Researcher: The target is a CR-type domain-containing protein from Cyanophyceae.

Target sequence: MASSTQKTGKIRIPCAYCQGKGRDRFGVMSPLSQCAACHGKGFQWIVPPVVRCAYCHGGGVSPTGTRSYCLACCGKGLQSRIDRTASCPDCHSTGSNPNTGMYCNRCHGAGVIRPVVDVPLPQRSQTIEAGDST

Starting minibinder: SLYRRILRRLRRHFGKLLKAYRYILRVARRSPRKGRRFLRKLERAESRPKPGHAIEAIVQRFIQNN

Here is the predicted structure of the unmutated complex.
Amino acid sequence: MASSTQKTGKIRIPCAYCQGKGRDRFGVMSPLSQCAACHGKGFQWIVPPVVRCAYCHGGGVSPTGTRSYCLACCGKGLQSRIDRTASCPDCHSTGSNPNTGMYCNRCHGAGVIRPVVDVPLPQRSQTIEAGDST
Amino acid sequence: SLYRRILRRLRRHFGKLLKAYRYILRVARRSPRKGRRFLRKLERAESRPKPGHAIEAIVQRFIQNN
């Protein structure tokens, strides 16, 4: 049994938002208090290898103060890092957009991206306009 | 005004002043139609049992799309 339950990639991890309990972390008095991130299961699926979600630092809770589960990792506390081995230059590996405080769009909060390879940057690369999103 | 209404809604839900509100207000100033649509989305989300997730998703999507 080389990997947990997966054939092509997924393993079960405890849901970080509800801390594996399946109950809503902040609504303990509600009789319908299922965890919104894992839908009451207490676990979620993820494709290994993994990294800690840089945006929420592993807690699965949004750092914005809404008490929502972290939207970057969907409450998992971890993100798949498959093929993402380089530090994200846009957020400096923090997973947080420094201008907005929301999760970084480029790495989706993970702090890592696929390496930028095979593309020389001559002076004429100004035709690459992908970075002008605001 | 439209801008005060947007800011009031955002401050209601985020525990810190969210730096994103300056960006959002700039978009709304350039396009009041987008600002009114955004505000309407926030208002609809606030009627839900747990509005924080919906509010945060609306903000993230607005920033990504503008």

Modeller: All structures and outcomes here are computed predictions, untested by experiment.

Researcher: The first trial is His53→Phe + Glu56→Asp + Ala57→Glu. On the target, the binder's His53 hydrogen-bonds to Ser68 and Tyr69, its Glu56 to Ser62, Thr64 and Thr66, and its Ala57 grazes Leu71. Does the modelled complex tighten or loosen?

Modeller: It loosens, so the start remains the working design. Phe53 packs without hydrogen bonds, the shorter Asp56 loses the bond to target Thr64, and Glu57 still only grazes. Lost hydrogen bonds may be responsible, but no mutation is isolated.

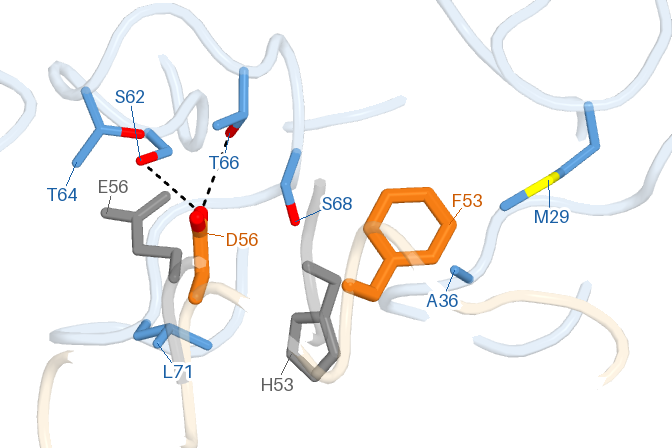
Glu56→Asp and His53→Phe near target Ser62, Thr64, Thr66 and Ser68, with old side chains gray, new ones orange and target residues blue. The close-ups each come from a single predicted structure, whose polar contacts are dashed; the text follows the consensus of the predictions, so the two can differ.

Researcher: Binder Gln60 lies against target Met102 and Tyr103, hydrogen-bonding to the latter's backbone. How does Gln60→Thr alter the interaction?

Modeller: The predicted interaction is diminished. Threonine still touches Tyr103 but seems too short to reach its backbone or Met102.

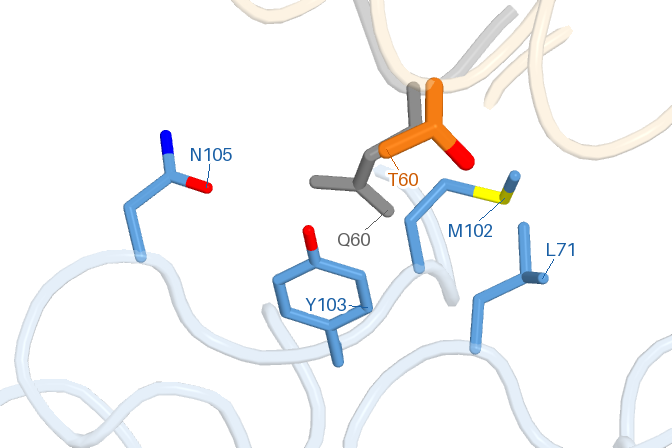
Gln60→Thr beside target Met102 and Tyr103.

Researcher: Binder Tyr23 has no stable contact, while Lys50 forms a salt bridge with target Asp24. Is Tyr23→Phe + Lys50→Arg + Gln60→Glu expected to increase affinity?

Modeller: No, a large decrease is expected. The binder cannot be placed reliably, so contacts cannot show which mutation is responsible.

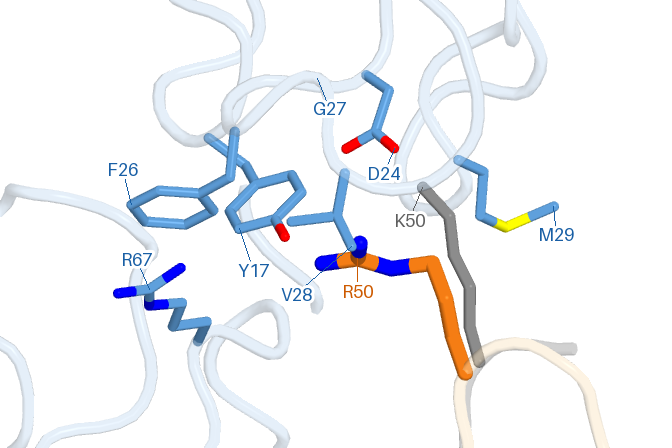
Lys50→Arg with target Asp24 and Met29.

Researcher: Binder Phe14 rests on target Thr64 and Thr66, and binder Ala20 bonds backbone to backbone with target Thr100. Does Phe14→Asp + Ala20→Met + Glu56→Pro favour or disfavour binding?

Modeller: It strongly disfavours predicted binding, leaving no dependable pose. Proline cannot make Glu56's hydrogen bonds and may distort its helix, though the other mutations could contribute.

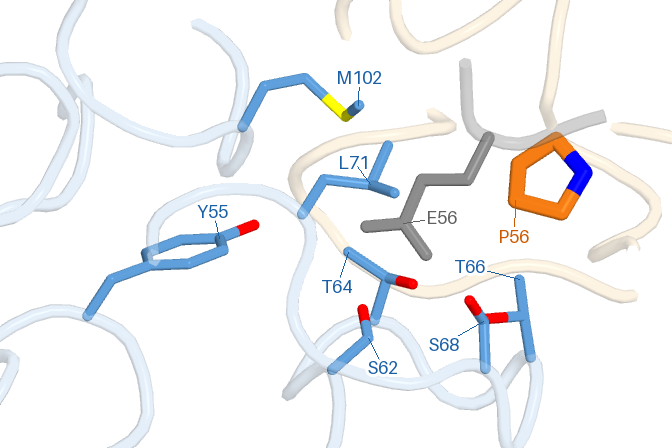
Glu56→Pro laid onto the working design's pose, near target Ser62, Thr64 and Thr66.

Researcher: Leu18, in the binder's second helix, touches target Gly101 and Met102. Can you tell me whether Leu18→Asp damages the interface?

Modeller: No, predicted binding holds, though the mutation is not kept. Aspartate makes no lasting contact, while binder Leu17 meets target Thr64. Leu18's packing appears dispensable.

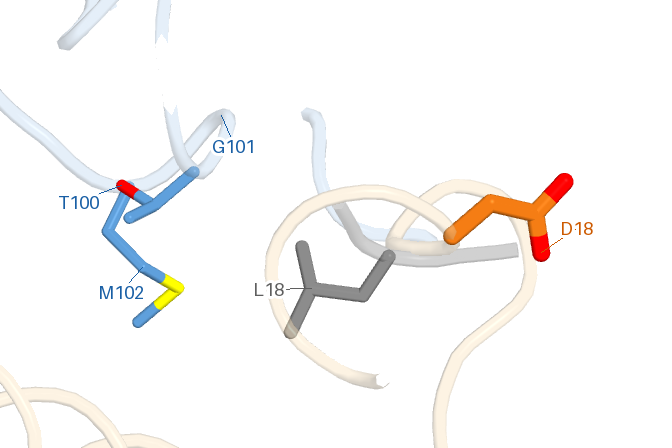
Leu18→Asp near target Gly101 and Met102.

Researcher: Binder Glu56 bonds to three target hydroxyls, on Ser62, Thr64 and Thr66. Does Glu56→Ala tighten or loosen the modelled complex?

Modeller: It loosens it greatly, and the binder's placement becomes uncertain. A carboxylate accepting several hydrogen bonds probably anchors this target loop, which alanine's methyl group cannot do.

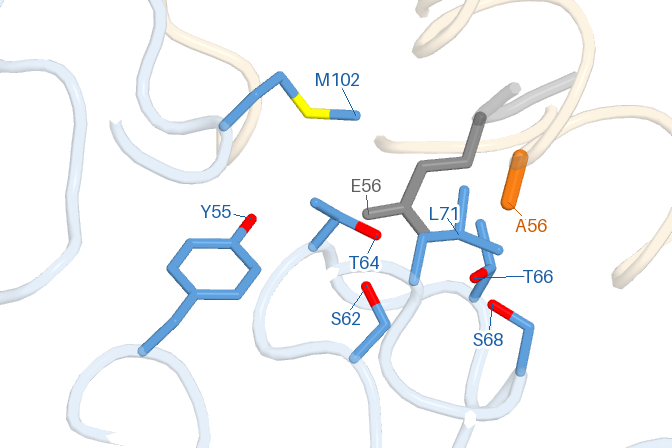
Glu56→Ala facing target Ser62, Thr64 and Thr66.

Researcher: Val59, in the binder's fourth helix, sits against target Met102. How does Val59→Met alter the interaction?

Modeller: The computed interaction is about the same, so valine stays. Methionine only brushes Met102, but binder Ala20 now touches that residue, perhaps compensating.

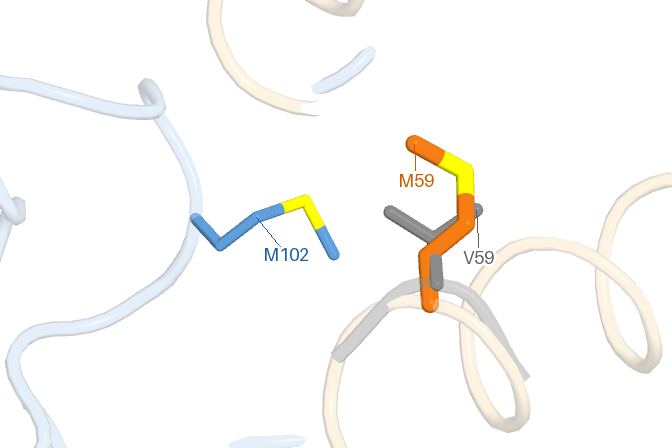
Val59→Met beside target Met102.

Researcher: Further along that helix, Gln64 touches and hydrogen-bonds to target Asn105. Is Gln64→Asp expected to increase affinity?

Modeller: Yes, an increase is expected, and this becomes the working design. Aspartate stays against Asn105 without the hydrogen bond, so the contacts do not explain the gain.

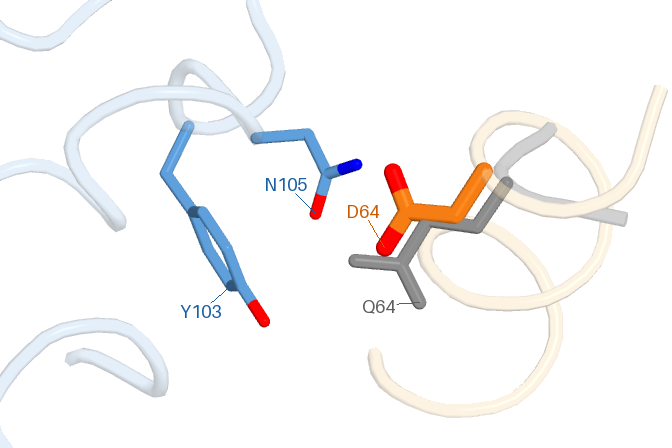
Gln64→Asp near target Tyr103 and Asn105.

Researcher: In this working design, binder Leu18 has no consistent target contact. Comment on whether Leu18→Ala favours or disfavours binding.

Modeller: It does neither in the prediction, and leucine stays. Alanine also lacks a partner, again suggesting that this side chain matters little.

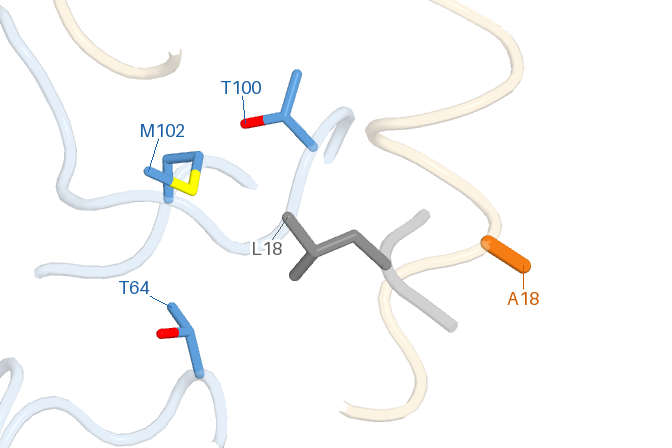
Leu18→Ala with target Thr64, Thr100 and Met102.

Researcher: Binder Gln60 still meets target Met102 and Tyr103. Would Gln60→Arg damage the interface?

Modeller: Yes, binding is predicted to suffer. Arginine keeps glutamine's contacts and adds a hydrogen bond to target Asn105, but binder Asp64 loses its contact there. That trade may be unfavourable; reach alone seems insufficient.

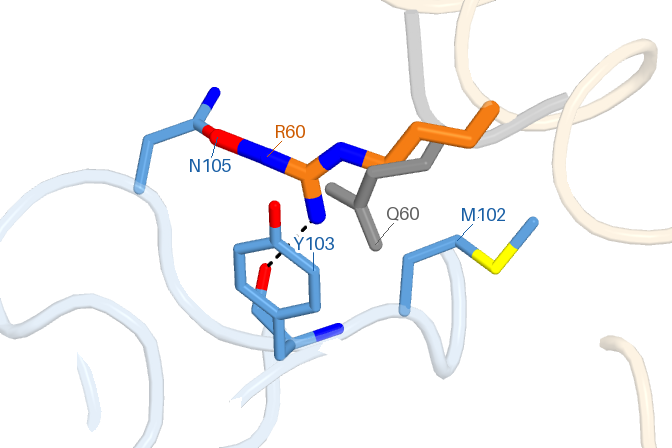
Gln60→Arg beside target Met102, Tyr103 and Asn105.

Researcher: Phe14, in a binder loop, leans on target Thr64 and Thr66. Does Phe14→Met tighten or loosen the complex?

Modeller: Neither; the modelled complex is about as tight, and phenylalanine stays. Methionine keeps both contacts and reaches target Met102, so an aromatic ring seems unnecessary.

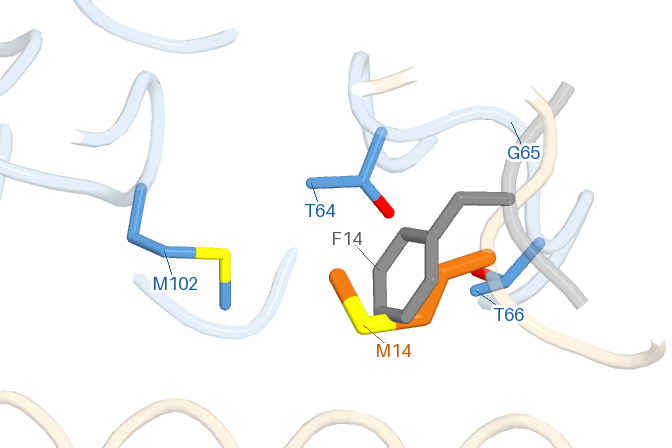
Phe14→Met near target Thr64, Thr66 and Met102.

Researcher: Binder Lys19 hydrogen-bonds to the target's Pro98 backbone and touches its Thr100. State how Lys19→Glu alters the interaction.

Modeller: It leaves the predicted interaction essentially unaltered and is not kept. Glutamate loses the bond and only skims target Asn99 and Thr100, suggesting that lysine's contacts add little.

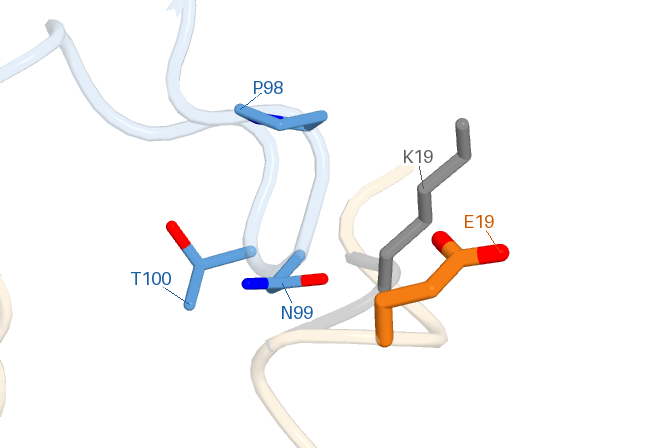
Lys19→Glu beside target Pro98, Asn99 and Thr100.

Researcher: With Asp64 present, binder Glu56 still bonds to the same three target hydroxyls. Is Glu56→Ala expected to increase affinity here?

Modeller: No, a large decrease is again expected, with no reliable placement. Asp64 apparently cannot make up for losing that network.

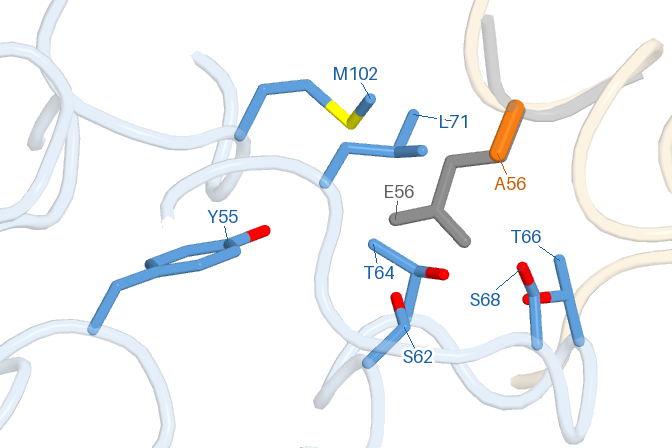
Glu56→Ala with target Ser62, Thr64, Thr66 and Leu71.

Researcher: Binder loop residue Leu17 has no regular partner on the target. Does Leu17→Met favour or disfavour binding?

Modeller: It favours predicted binding and joins the working design. Methionine settles against target Thr64, Gly101 and Met102. Its flexible, unbranched side chain probably reaches a surface that leucine fits less readily.

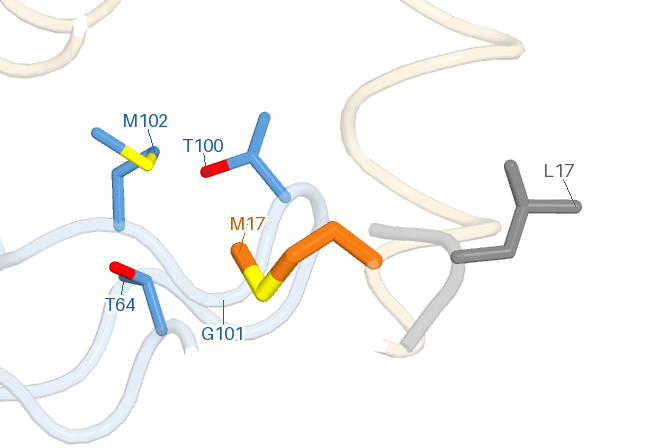
Leu17→Met near target Thr64, Gly101 and Met102.

Researcher: Binder His53 hydrogen-bonds to target Tyr69, while binder Val59 and Asp64 touch target Met102 and Asn105 respectively. Would His53→Tyr + Val59→Thr + Asp64→Leu damage the interface?

Modeller: Yes, predicted binding suffers badly. All three still touch their partners, but the bond to Tyr69 disappears. That loss, a polar threonine against methionine, or removing aspartate's charge could each contribute.

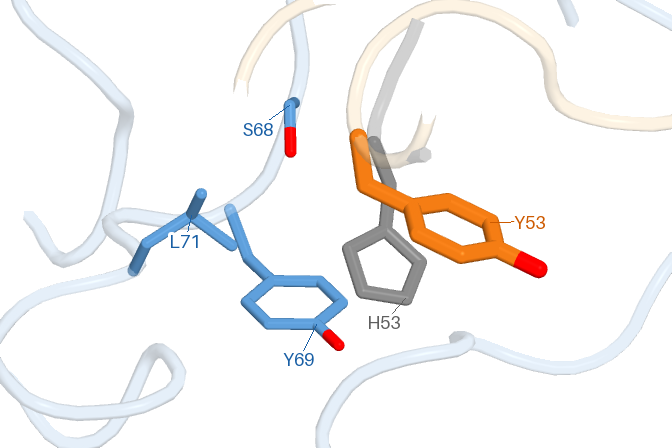
His53→Tyr beside target Ser68, Tyr69 and Leu71.

Researcher: Binder loop residue Lys50 pairs with the target's Asp24 and touches its Met29. Does Lys50→Leu tighten or loosen the modelled complex?

Modeller: It tightens it, and the mutation is carried forward. Leucine gives up the salt bridge and only brushes target Met29 and Ala36. The bridge seems dispensable, but these contacts leave the improvement unexplained.

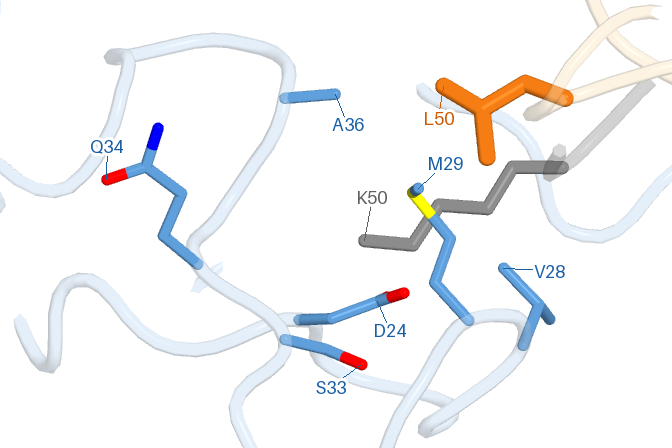
Lys50→Leu near target Asp24, Met29 and Ala36.

Researcher: Ser47, in the binder's third helix, makes no persistent target contact. How does Ser47→Arg alter the interaction?

Modeller: The computed interaction is diminished, so serine stays. Arginine has no stable contact either, so the interface offers no explanation.

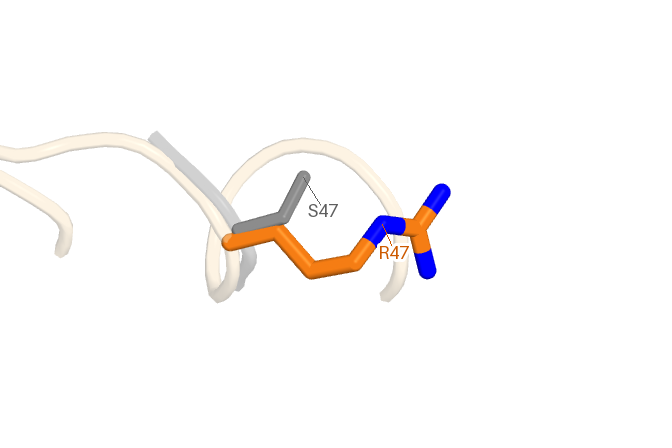
Ser47→Arg, with no target residue close enough to draw.

Researcher: Binder Ala20 bonds to the target's Thr100 backbone, binder Pro49 grazes target Met29, and binder Ile63 touches target Thr100 and Met102. Is Ala20→Leu + Pro49→Gly + Ile63→Val expected to increase affinity?

Modeller: Yes, an increase is expected, and all three are kept. Leu20 retains the backbone bond and gains Met102, which binder Val63 and Met17 no longer touch. Gly49 has no lasting contact, and binder His53 swaps its hydrogen bond to target Ser68 for a backbone one. Repacking around Met102 may help, but no mutation can be credited alone.

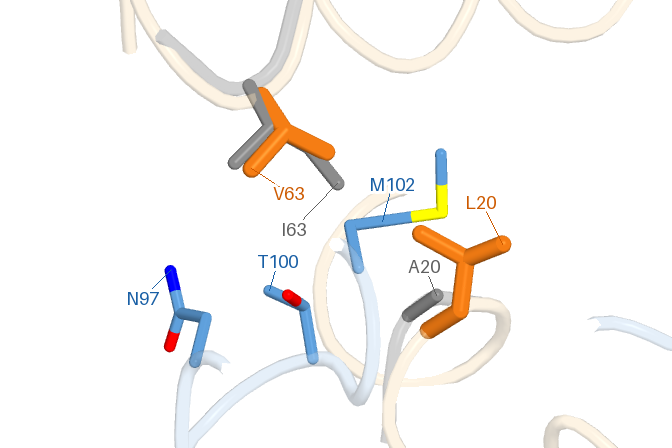
Ile63→Val and Ala20→Leu near target Asn97, Thr100 and Met102.

Researcher: Which design is best overall?

Modeller: The one carrying Leu17→Met + Ala20→Leu + Pro49→Gly + Lys50→Leu + Ile63→Val + Gln64→Asp. It is predicted to be far better than the start, with a confidently modelled interface.

Final sequence: SLYRRILRRLRRHFGKMLKLYRYILRVARRSPRKGRRFLRKLERAESRGLPGHAIEAIVQRFVDNN

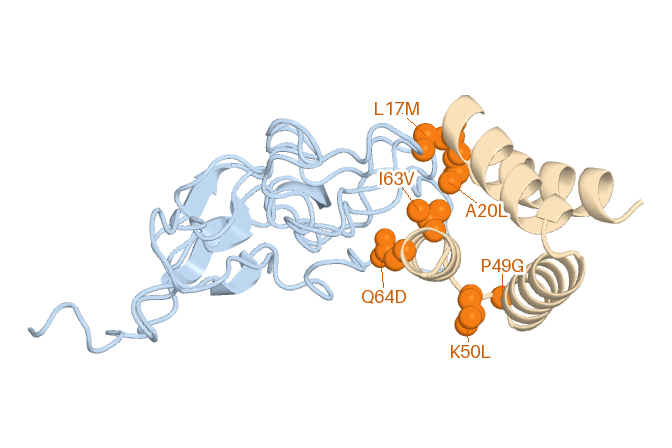
The final complex, with the target pale blue, the binder pale orange and side chains that differ from the start as orange spheres.

Researcher: What does this target want from a binder?

Modeller: The predictions favour gripping two stretches of target loop. At the first, the clearest requirement is binder Glu56, bonding to target Ser62, Thr64 and Thr66. Binder His53 meets target Ser68 and Tyr69, though its contribution is never isolated. Binder Gly15 bonds backbone to backbone with target Thr64, and either phenylalanine or methionine serves at binder position 14.

At the second, target Pro98 to Asn105, they favour methionine at binder position 17, bridging both stretches, glutamine at 60, reaching the target's Tyr103 backbone, and aspartate at 64. The best design also covers target Thr100 and Met102 with nonpolar side chains at 20, 59 and 63, and keeps a backbone bond from 20.

Binder positions 18 and 19 tolerate the changes tried, and leucine is preferred to a salt-bridging lysine at 50. The predictions argue against threonine or arginine at 60, arginine at 47 and, above all, losing the glutamate at 56.